Scientist: The target is a bacterial protein with a carboxymuconolactone decarboxylase-like domain: MKKKLPSRYEKFRKDFPAVMDAYEKLGKNCIGAGPLSKKECALVKLGIAVGAGHEGAVHAHTRRALEAGIKPSEIKHAVLMATTTIGFPRMMAALSWADDVLCKCECGCDSKK

The starting binder is an antibody Fv: VH: QVQLQQSRAELARPGASVKMSCKASGYSLDDARIQWVKQRPGQALEWIGYIDAWDGETKNNQKFKDKATLTADKSSSTAYMQLSSLTSDDSAVYYCARRYELDIYWGQGTTLTVSS VL: DIVLTQSPAILSVTPGDSVSLSCRASQSIGEDLHWYQQRSHESPRLLITYASIRASGIPSRFSGNGSGTDFTLNINSVETEDFGMYFCQQDHNDIATFGGGTKLEIK

Predicted starting complex, target first:
Amino acid sequence: MKKKLPSRYEKFRKDFPAVMDAYEKLGKNCIGAGPLSKKECALVKLGIAVGAGHEGAVHAHTRRALEAGIKPSEIKHAVLMATTTIGFPRMMAALSWADDVLCKCECGCDSKK
Amino acid sequence: QVQLQQSRAELARPGASVKMSCKASGYSLDDARIQWVKQRPGQALEWIGYIDAWDGETKNNQKFKDKATLTADKSSSTAYMQLSSLTSDDSAVYYCARRYELDIYWGQGTTLTVSS
Amino acid sequence: DIVLTQSPAILSVTPGDSVSLSCRASQSIGEDLHWYQQRSHESPRLLITYASIRASGIPSRFSGNGSGTDFTLNINSVETEDFGMYFCQQDHNDIATFGGGTKLEIK
Repeated sequence: MKKKLPSRYEKFRKDFPAVMDAYEKLGKNCIGAGPLSKKECALVKLGIAVGAGHEGAVHAHTRRALEAGIKPSEIKHAVLMATTTIGFPRMMAALSWADDVLCKCECGCDSKK
Repeated sequence: QVQLQQSRAELARPGASVKMSCKASGYSLDDARIQWVKQRPGQALEWIGYIDAWDGETKNNQKFKDKATLTADKSSSTAYMQLSSLTSDDSAVYYCARRYELDIYWGQGTTLTVSS
Repeated sequence: DIVLTQSPAILSVTPGDSVSLSCRASQSIGEDLHWYQQRSHESPRLLITYASIRASGIPSRFSGNGSGTDFTLNINSVETEDFGMYFCQQDHNDIATFGGGTKLEIK
């Protein structure tokens, strides 16, 4: 998160912690239910968020991917994979959302619109 | 803001065990990999291993495989490292660290002194 | 294990000098190279992650470049607070290693 202001996702977590706790537990059980590695699951969930066009979800899954050891270039590659499935304009929108997380402390990233 | 607060300095005898802690605040530990690093006085940093708080997976430097045991308690947002069969070579500062986005945050270090 | 060799071991400079610190990996690690500063009696501080990305709050006089096996940390116009130890670290396959360090000291 580049901005100090809470995202709608972070506000929802603060307002409804029990709901978010239950939701996160379900997500963890899904990740643990099969043979995919934690990194493979993180990339799959990022791709789903990109395809669904959910800005907050793309932010969240970009953060989780980084924390799982997935490199910024691999995250961008995963976003690019959506191009031939959801189209170039929607992929570019998702790339901009991933860049909100990936492009910290570099003025150039924020100034390009 | 991520903060990692480590337990206080330890003094131990050779052959004993010690368990030190690393408590996270600001963000949940549930999904984090907590790294552990050793530094003897005046020497380089030495990676011990990590624990993934998500599933308890650990990976260790082979040198520390029988020396260090890594655990985590999600409910208290605390990671632990137990050092066993202590010798004077284990006297060092031990750090925990974690990544958040593109940054890496370090604890303040726990000093272990092993003396007869 | 992937060995990181830092050179020089000691670099003596005057404030205002520009310097380059080298880190060489024993095999390709892509861009999975991170640079830390450690002042006396302090925890390490991340300067550069993924070879070239400055961490939050790091002055622009610090920059990094390289990929594969050869990496460089550049410090333009060294300031008095920059003296101390510099370490490189890789985590290419989730197994991390550190270089031996370069001491940046006042001439």

Where does it sit?

Colleague: On a mostly helical surface rich in lysine and arginine. All structures and outcomes here are computed predictions, with nothing measured experimentally. H: and L: mark the antibody's heavy and light chains, each numbered sequentially, and unprefixed residues are the target's.

At the start, H:Asp30 forms a salt bridge with Lys28, H:Asp31 with Arg64, H:Asp52 with Lys38 and L:Asp94 with Lys39. H:Trp54 rests on Lys28, Ile31 and Lys38. The heavy chain's third binding loop, CDR-H3, lies across Arg63, Leu66, Glu67, Leu102 and Lys104, while the light chain meets Lys71 and Pro72.

Scientist: What happens with H:arginine 33 to phenylalanine in CDR-H1, together with H:aspartate 52 to histidine in CDR-H2?

Colleague: That candidate scores level with the start, which remains the working design. H:Arg33 hydrogen-bonds to the backbone of Ala68 but sits near the like charge of Lys39; phenylalanine simply lies against Glu67 and Ala68. Histidine replaces the salt bridge to Lys38 with a hydrogen bond and packing. The pose shifts, and gains and losses may cancel.

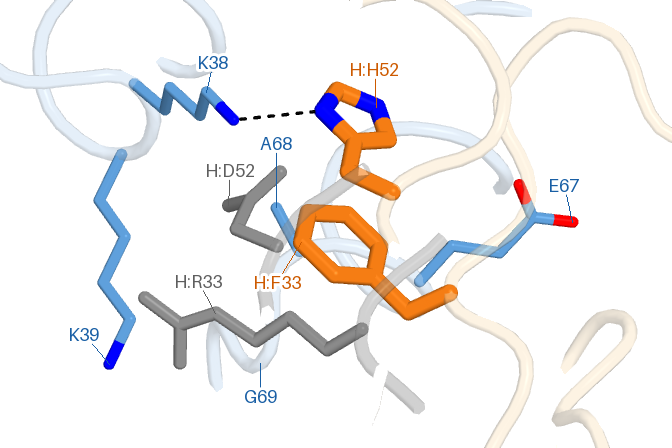
H:arginine 33 to phenylalanine and H:aspartate 52 to histidine near Lys38, Lys39 and Ala68, with old side chains gray, new ones orange and target residues blue. In every panel, a dashed line is a polar contact in that particular model; a bond that most other predictions lack is treated as absent in the text.

Scientist: And H:tyrosine 100 to arginine, in CDR-H3?

Colleague: It is less likely to bind, by the model. The tyrosine lies against Glu67, and although arginine could in principle pair with that acid, no reliable pose emerges. Losing the ring may be the cost.

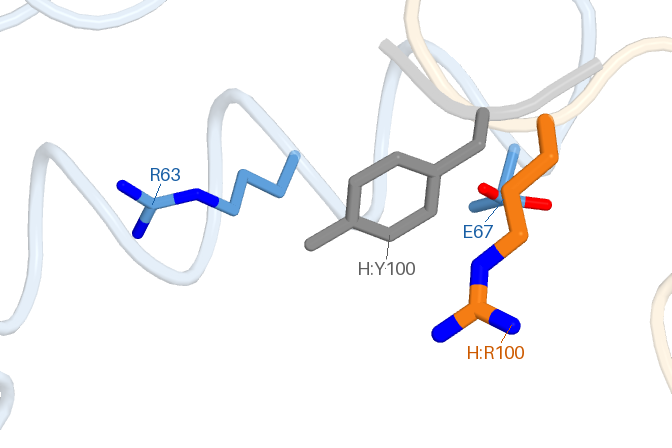
H:tyrosine 100 to arginine, with Arg63 and Glu67.

Scientist: What about H:aspartate 103 to asparagine, in the same loop?

Colleague: This scores below the working design, and the model cannot place the antibody with confidence. The aspartate has no consistent contact with the target in the starting pose, so contacts don't explain it. Its charge might help shape the loop or suit the basic surface nearby.

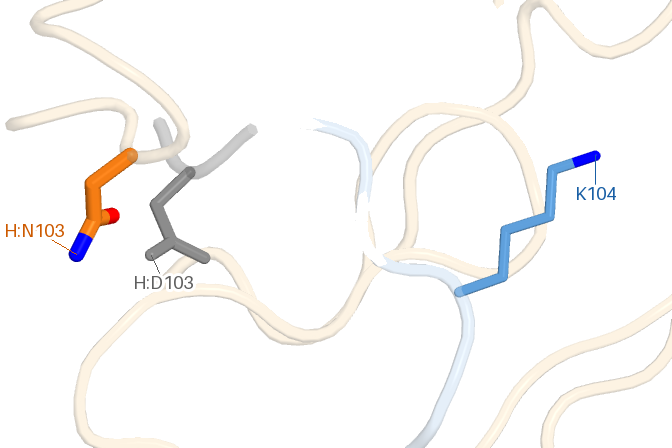
H:aspartate 103 to asparagine, with Lys104.

Scientist: How does H:aspartate 31 to methionine fare, in CDR-H1?

Colleague: About as well as the working design, so it isn't kept. The salt bridge to Arg64 goes, the pose moves, and the residue's backbone hydrogen-bonds to Lys38. That salt bridge appears replaceable.

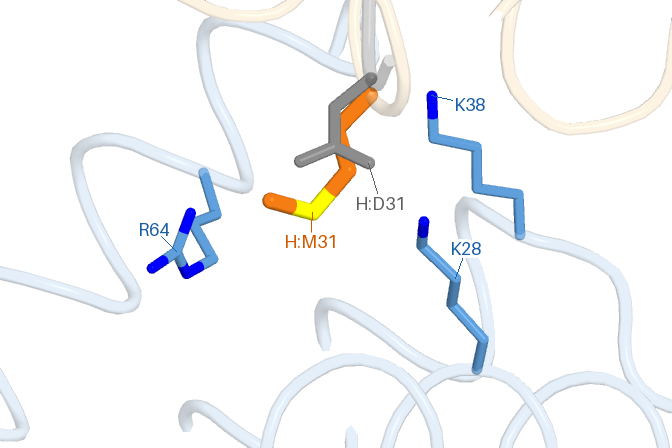
H:aspartate 31 to methionine, with Lys28, Lys38 and Arg64.

Scientist: Suppose the change is H:tyrosine 100 to asparagine?

Colleague: That is expected to be a weaker binder. The ring's contact with Glu67 gives way to an uncertain pose. Asparagine is polar like tyrosine's tip, but probably too small to replace its broad face.

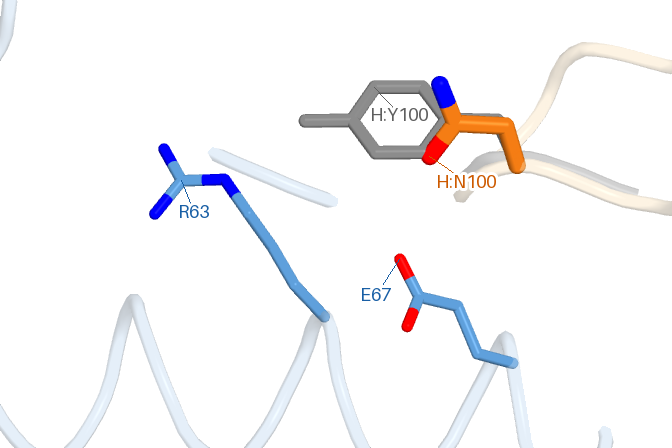
H:tyrosine 100 to asparagine, with Arg63 and Glu67.

Scientist: What does H:leucine 102 to methionine do in CDR-H3?

Colleague: It scores above the start and becomes the working design. The leucine touches the target's Leu66 and Leu102; methionine keeps these and also reaches Pro72 and Lys104. A longer, flexible, nonpolar chain seems to fit this hydrophobic patch better. The pose also shifts, bringing H:Asp55 and H:Glu57 into salt bridges with Lys38, and H:Arg98 into one with Glu67, so the benefit may extend beyond the patch.

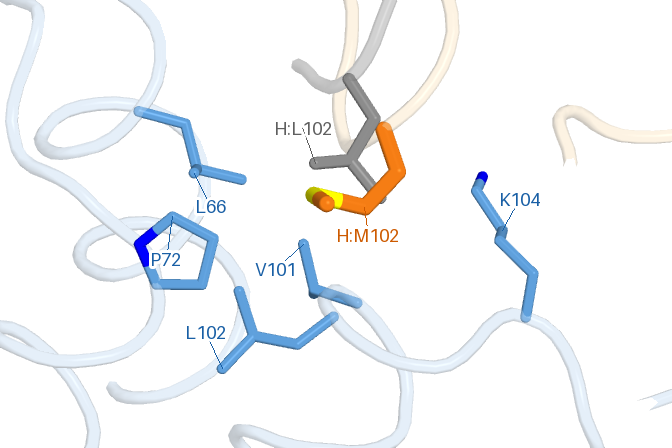
H:leucine 102 to methionine, with the target's Leu66, Pro72, Val101, Leu102 and Lys104.

Scientist: On that design, what about H:tyrosine 100 to glutamate?

Colleague: The model rates it less likely to bind. In the shifted pose, the tyrosine rests on Arg63. Glutamate instead forms a salt bridge with Lys4, while H:Asp103 loses one it now makes with Lys104. With positive, neutral and negative replacements all falling short, the aromatic ring is probably what matters.

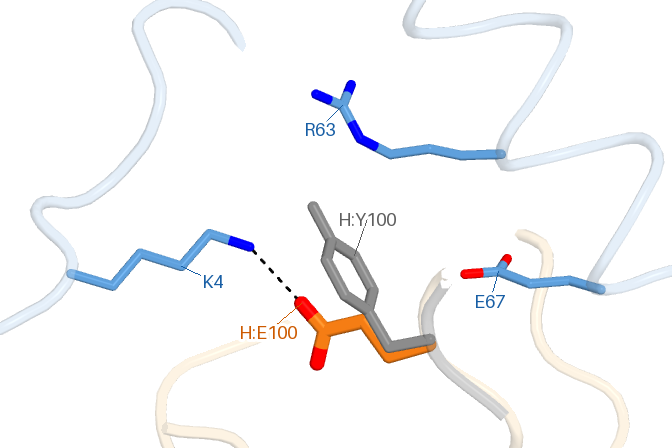
H:tyrosine 100 to glutamate, with Lys4, Arg63 and Glu67.

Scientist: And H:aspartate 55 to asparagine, in CDR-H2?

Colleague: It scores below the working design. The aspartate pairs with Lys38, whereas asparagine makes no lasting contact. The two are nearly the same shape, which points to the negative charge as the useful feature.

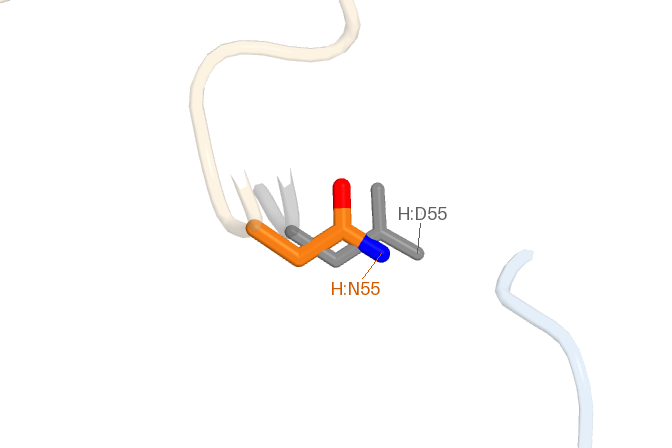
H:aspartate 55 to asparagine, with the old binder laid onto the new pose and no target residue near enough to draw.

Scientist: How about H:arginine 33 to leucine?

Colleague: A weaker binder is expected. Leucine still touches Ala68 but cannot hydrogen-bond to its backbone. H:Asp55 and H:Glu57 also lose their salt bridges to Lys38, and H:Met102 leaves Pro72, so the arginine may steady this pose. Phenylalanine is tolerated here, but in the starting design and alongside another change.

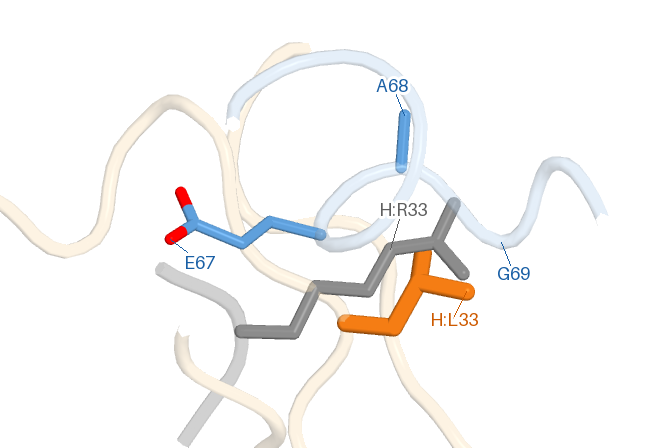
H:arginine 33 to leucine, with Glu67, Ala68 and Gly69.

Scientist: What comes of H:aspartate 52 to serine together with L:aspartate 94 to tyrosine, in CDR-L3?

Colleague: That candidate is far less likely to bind, by the model. The aspartates pair with Lys38 and Lys39 respectively, and without them no dependable pose is found. Stripping the acids from neighboring lysines is a plausible cause, though neither change can be blamed alone.

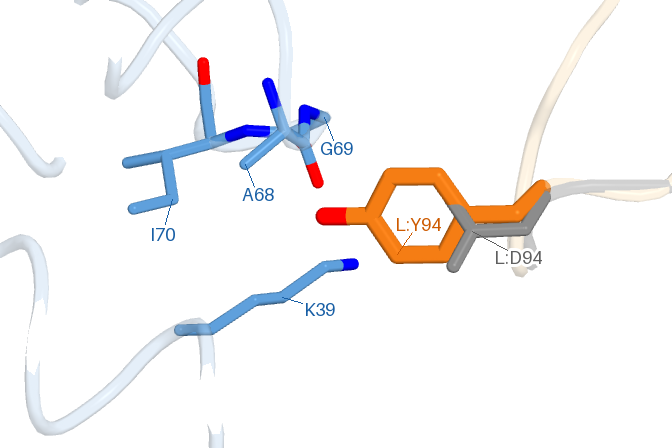
L:aspartate 94 to tyrosine near Lys39, Ala68 and Ile70, with the variant laid onto the earlier design's pose.

Scientist: And H:glycine 26 to serine with H:aspartate 30 to glutamate, both in CDR-H1?

Colleague: The pair scores about even with the working design and is not carried forward. Position 26 stays off the target either way. At position 30, glutamate sits near the like charge of Glu24 just as aspartate does, so little changes chemically.

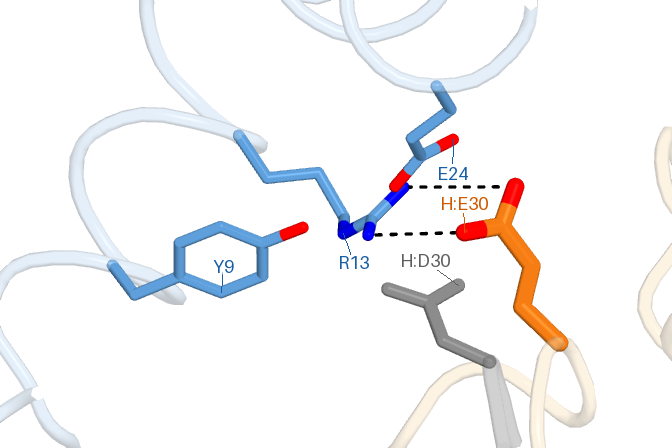
H:aspartate 30 to glutamate, with Tyr9, Arg13 and Glu24.

Scientist: What about L:glycine 30 to glutamate, in CDR-L1?

Colleague: This is expected to be a stronger binder, and it becomes the working design. Glycine offers the target no contact, while glutamate forms a salt bridge with Lys71. Its neighbor L:Glu31 also pairs with Lys71 and hydrogen-bonds to Ser73. H:Met102 and H:Asp103 lose touch with Lys104, but surrounding Lys71 with acids apparently outweighs that.

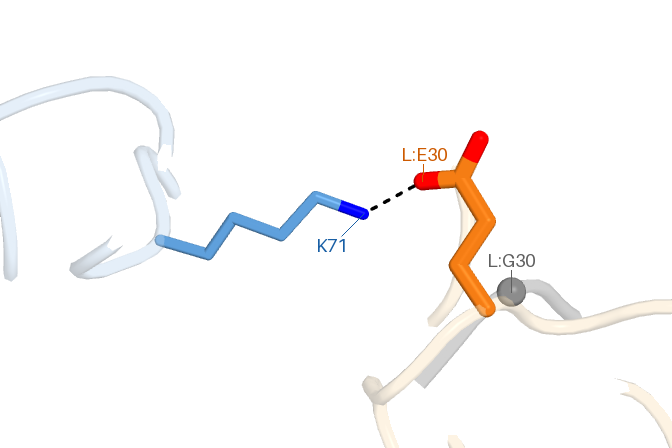
L:glycine 30 to glutamate, with Lys71.

Scientist: How does H:arginine 99 to histidine do, in CDR-H3?

Colleague: It scores below the working design. Arginine lies against Leu66, presumably using its long hydrocarbon stem, whereas the shorter histidine only grazes Glu67. H:Asp31 also ends up near the like charge of Glu67, and L:Glu31 lets go of Lys71 and Ser73.

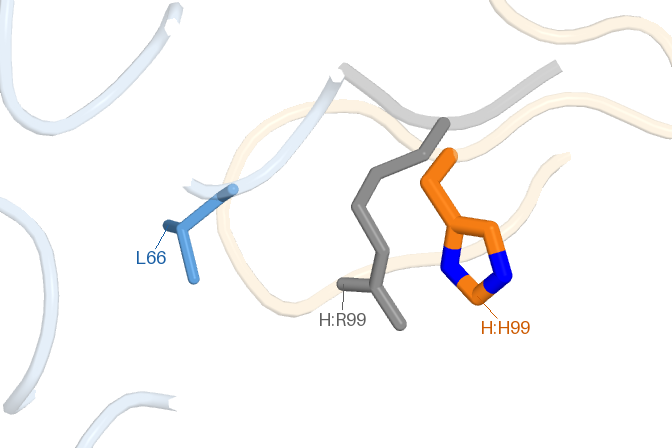
H:arginine 99 to histidine, with Leu66.

Scientist: And H:glutamate 101 to tyrosine, in that same loop?

Colleague: By the model, binding becomes less likely. Both side chains pack against Arg63 and Val101, but only glutamate forms salt bridges with Arg63 and Lys104. The tyrosine's backbone hydrogen bond to Glu67 evidently doesn't compensate, and H:Glu57 and L:Glu31 lose their lysine partners too. This spot between positive residues seems to call for an acid.

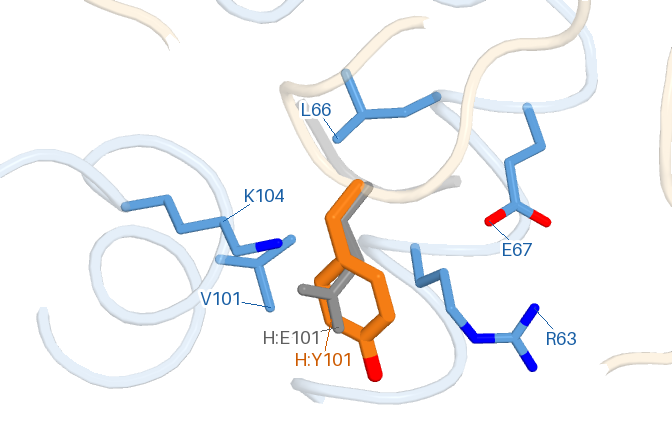
H:glutamate 101 to tyrosine, with the target's Arg63, Glu67, Val101 and Lys104.

Scientist: What happens with L:isoleucine 53 to tyrosine, in CDR-L2?

Colleague: The candidate scores above the working design and takes its place. Isoleucine just brushes Pro72, while tyrosine packs against it and hydrogen-bonds to Lys76. Aromatic rings sit well on proline, and the hydroxyl offers a polar tip that isoleucine lacks, so both features may contribute.

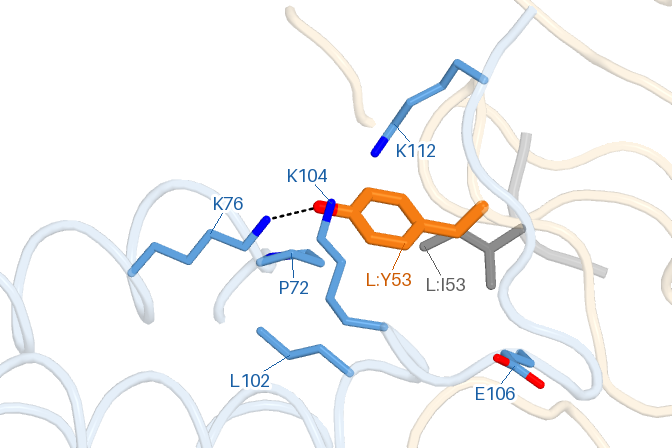
L:isoleucine 53 to tyrosine, with Pro72, Lys76 and nearby target residues.

Scientist: What about H:methionine 102 to valine?

Colleague: That is expected to be a much weaker binder. Valine keeps Leu66 and touches Val101, but loses Pro72 and the target's Leu102. The pose shifts and H:Arg33 loses its hydrogen bond to Ala68, despite new CDR-H3 contacts with Glu67. Taken with leucine, this suggests that reach matters here as well as hydrophobicity.

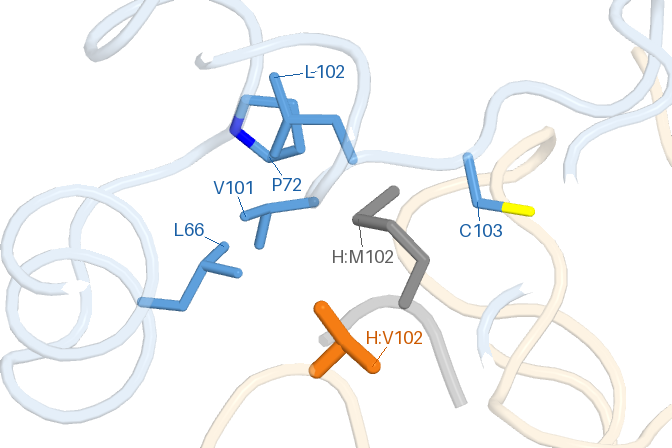
H:methionine 102 to valine, with the target's Leu66, Pro72, Val101 and Leu102.

Scientist: And H:aspartate 31 to tyrosine together with H:tryptophan 54 to methionine, in CDR-H2?

Colleague: The pair is more likely to bind, by the model, and both changes are kept. By now the aspartate only skims Arg64 and Glu67, whereas tyrosine packs on Arg64, a natural partner for an aromatic face. Methionine retains tryptophan's contacts with Ile31 and Lys38 but gives up the packing and backbone hydrogen bond at Lys28. L:Glu30 also settles against Lys71. Since the changes come together, neither can take the credit alone.

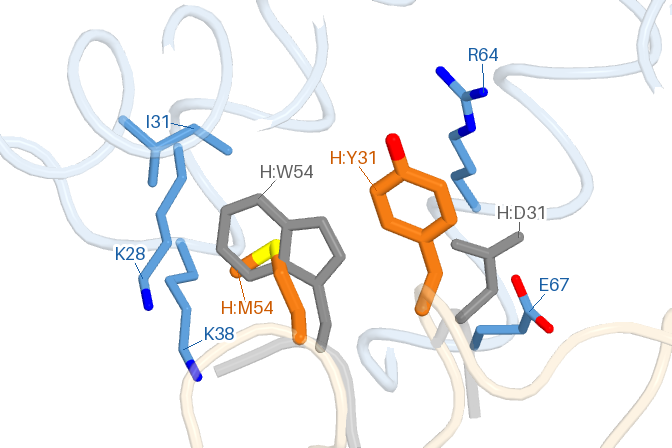
H:aspartate 31 to tyrosine and H:tryptophan 54 to methionine, with Lys28, Ile31, Lys38, Arg64 and Glu67.

Scientist: Which design comes out best overall?

Colleague: That one, carrying H:Tyr31, H:Met54, H:Met102, L:Glu30 and L:Tyr53. It scores far above the start, and its predicted interface is confident.

Its sequence is: VH: QVQLQQSRAELARPGASVKMSCKASGYSLDYARIQWVKQRPGQALEWIGYIDAMDGETKNNQKFKDKATLTADKSSSTAYMQLSSLTSDDSAVYYCARRYEMDIYWGQGTTLTVSS VL: DIVLTQSPAILSVTPGDSVSLSCRASQSIEEDLHWYQQRSHESPRLLITYASYRASGIPSRFSGNGSGTDFTLNINSVETEDFGMYFCQQDHNDIATFGGGTKLEIK

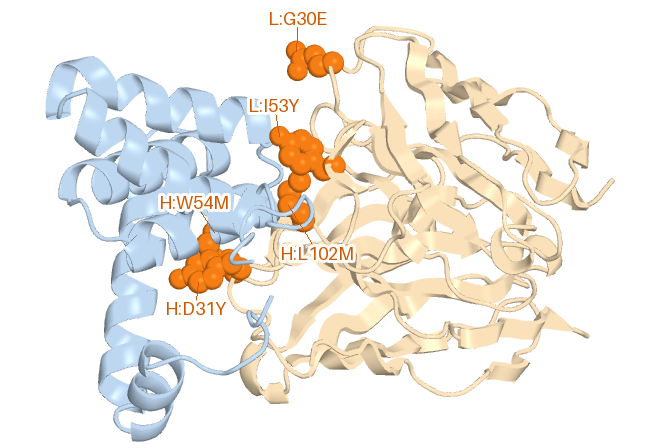
The whole final complex, with the target pale blue, the binder pale orange and side chains that differ from the start as orange spheres.

Scientist: So what does this target want from a binder?

Colleague: The predictions favor a long, flexible, nonpolar side chain at H:102, spanning the target's Leu66, Pro72 and Leu102. Around it, they favor acids facing positive residues: H:Asp52, H:Asp55 and H:Glu57 at Lys38, L:Asp94 at Lys39, H:Glu101 between Arg63 and Lys104, and L:Glu30 with its acidic neighbors at Lys71.

They also favor tyrosine at H:100 against Arg63 and at L:53 against Pro72 and Lys76. H:Tyr31 on Arg64 and H:Met54 on Ile31 are supported only as a pair. Arginine is worth keeping at H:33, by the backbone of Ala68, and at H:99, along Leu66.

The predictions disfavor shortening H:102, trading the ring at H:100 for a charged or small polar group, and neutralizing H:Asp55, H:Glu101 or H:Asp103, even though the last makes no steady contact in the final pose.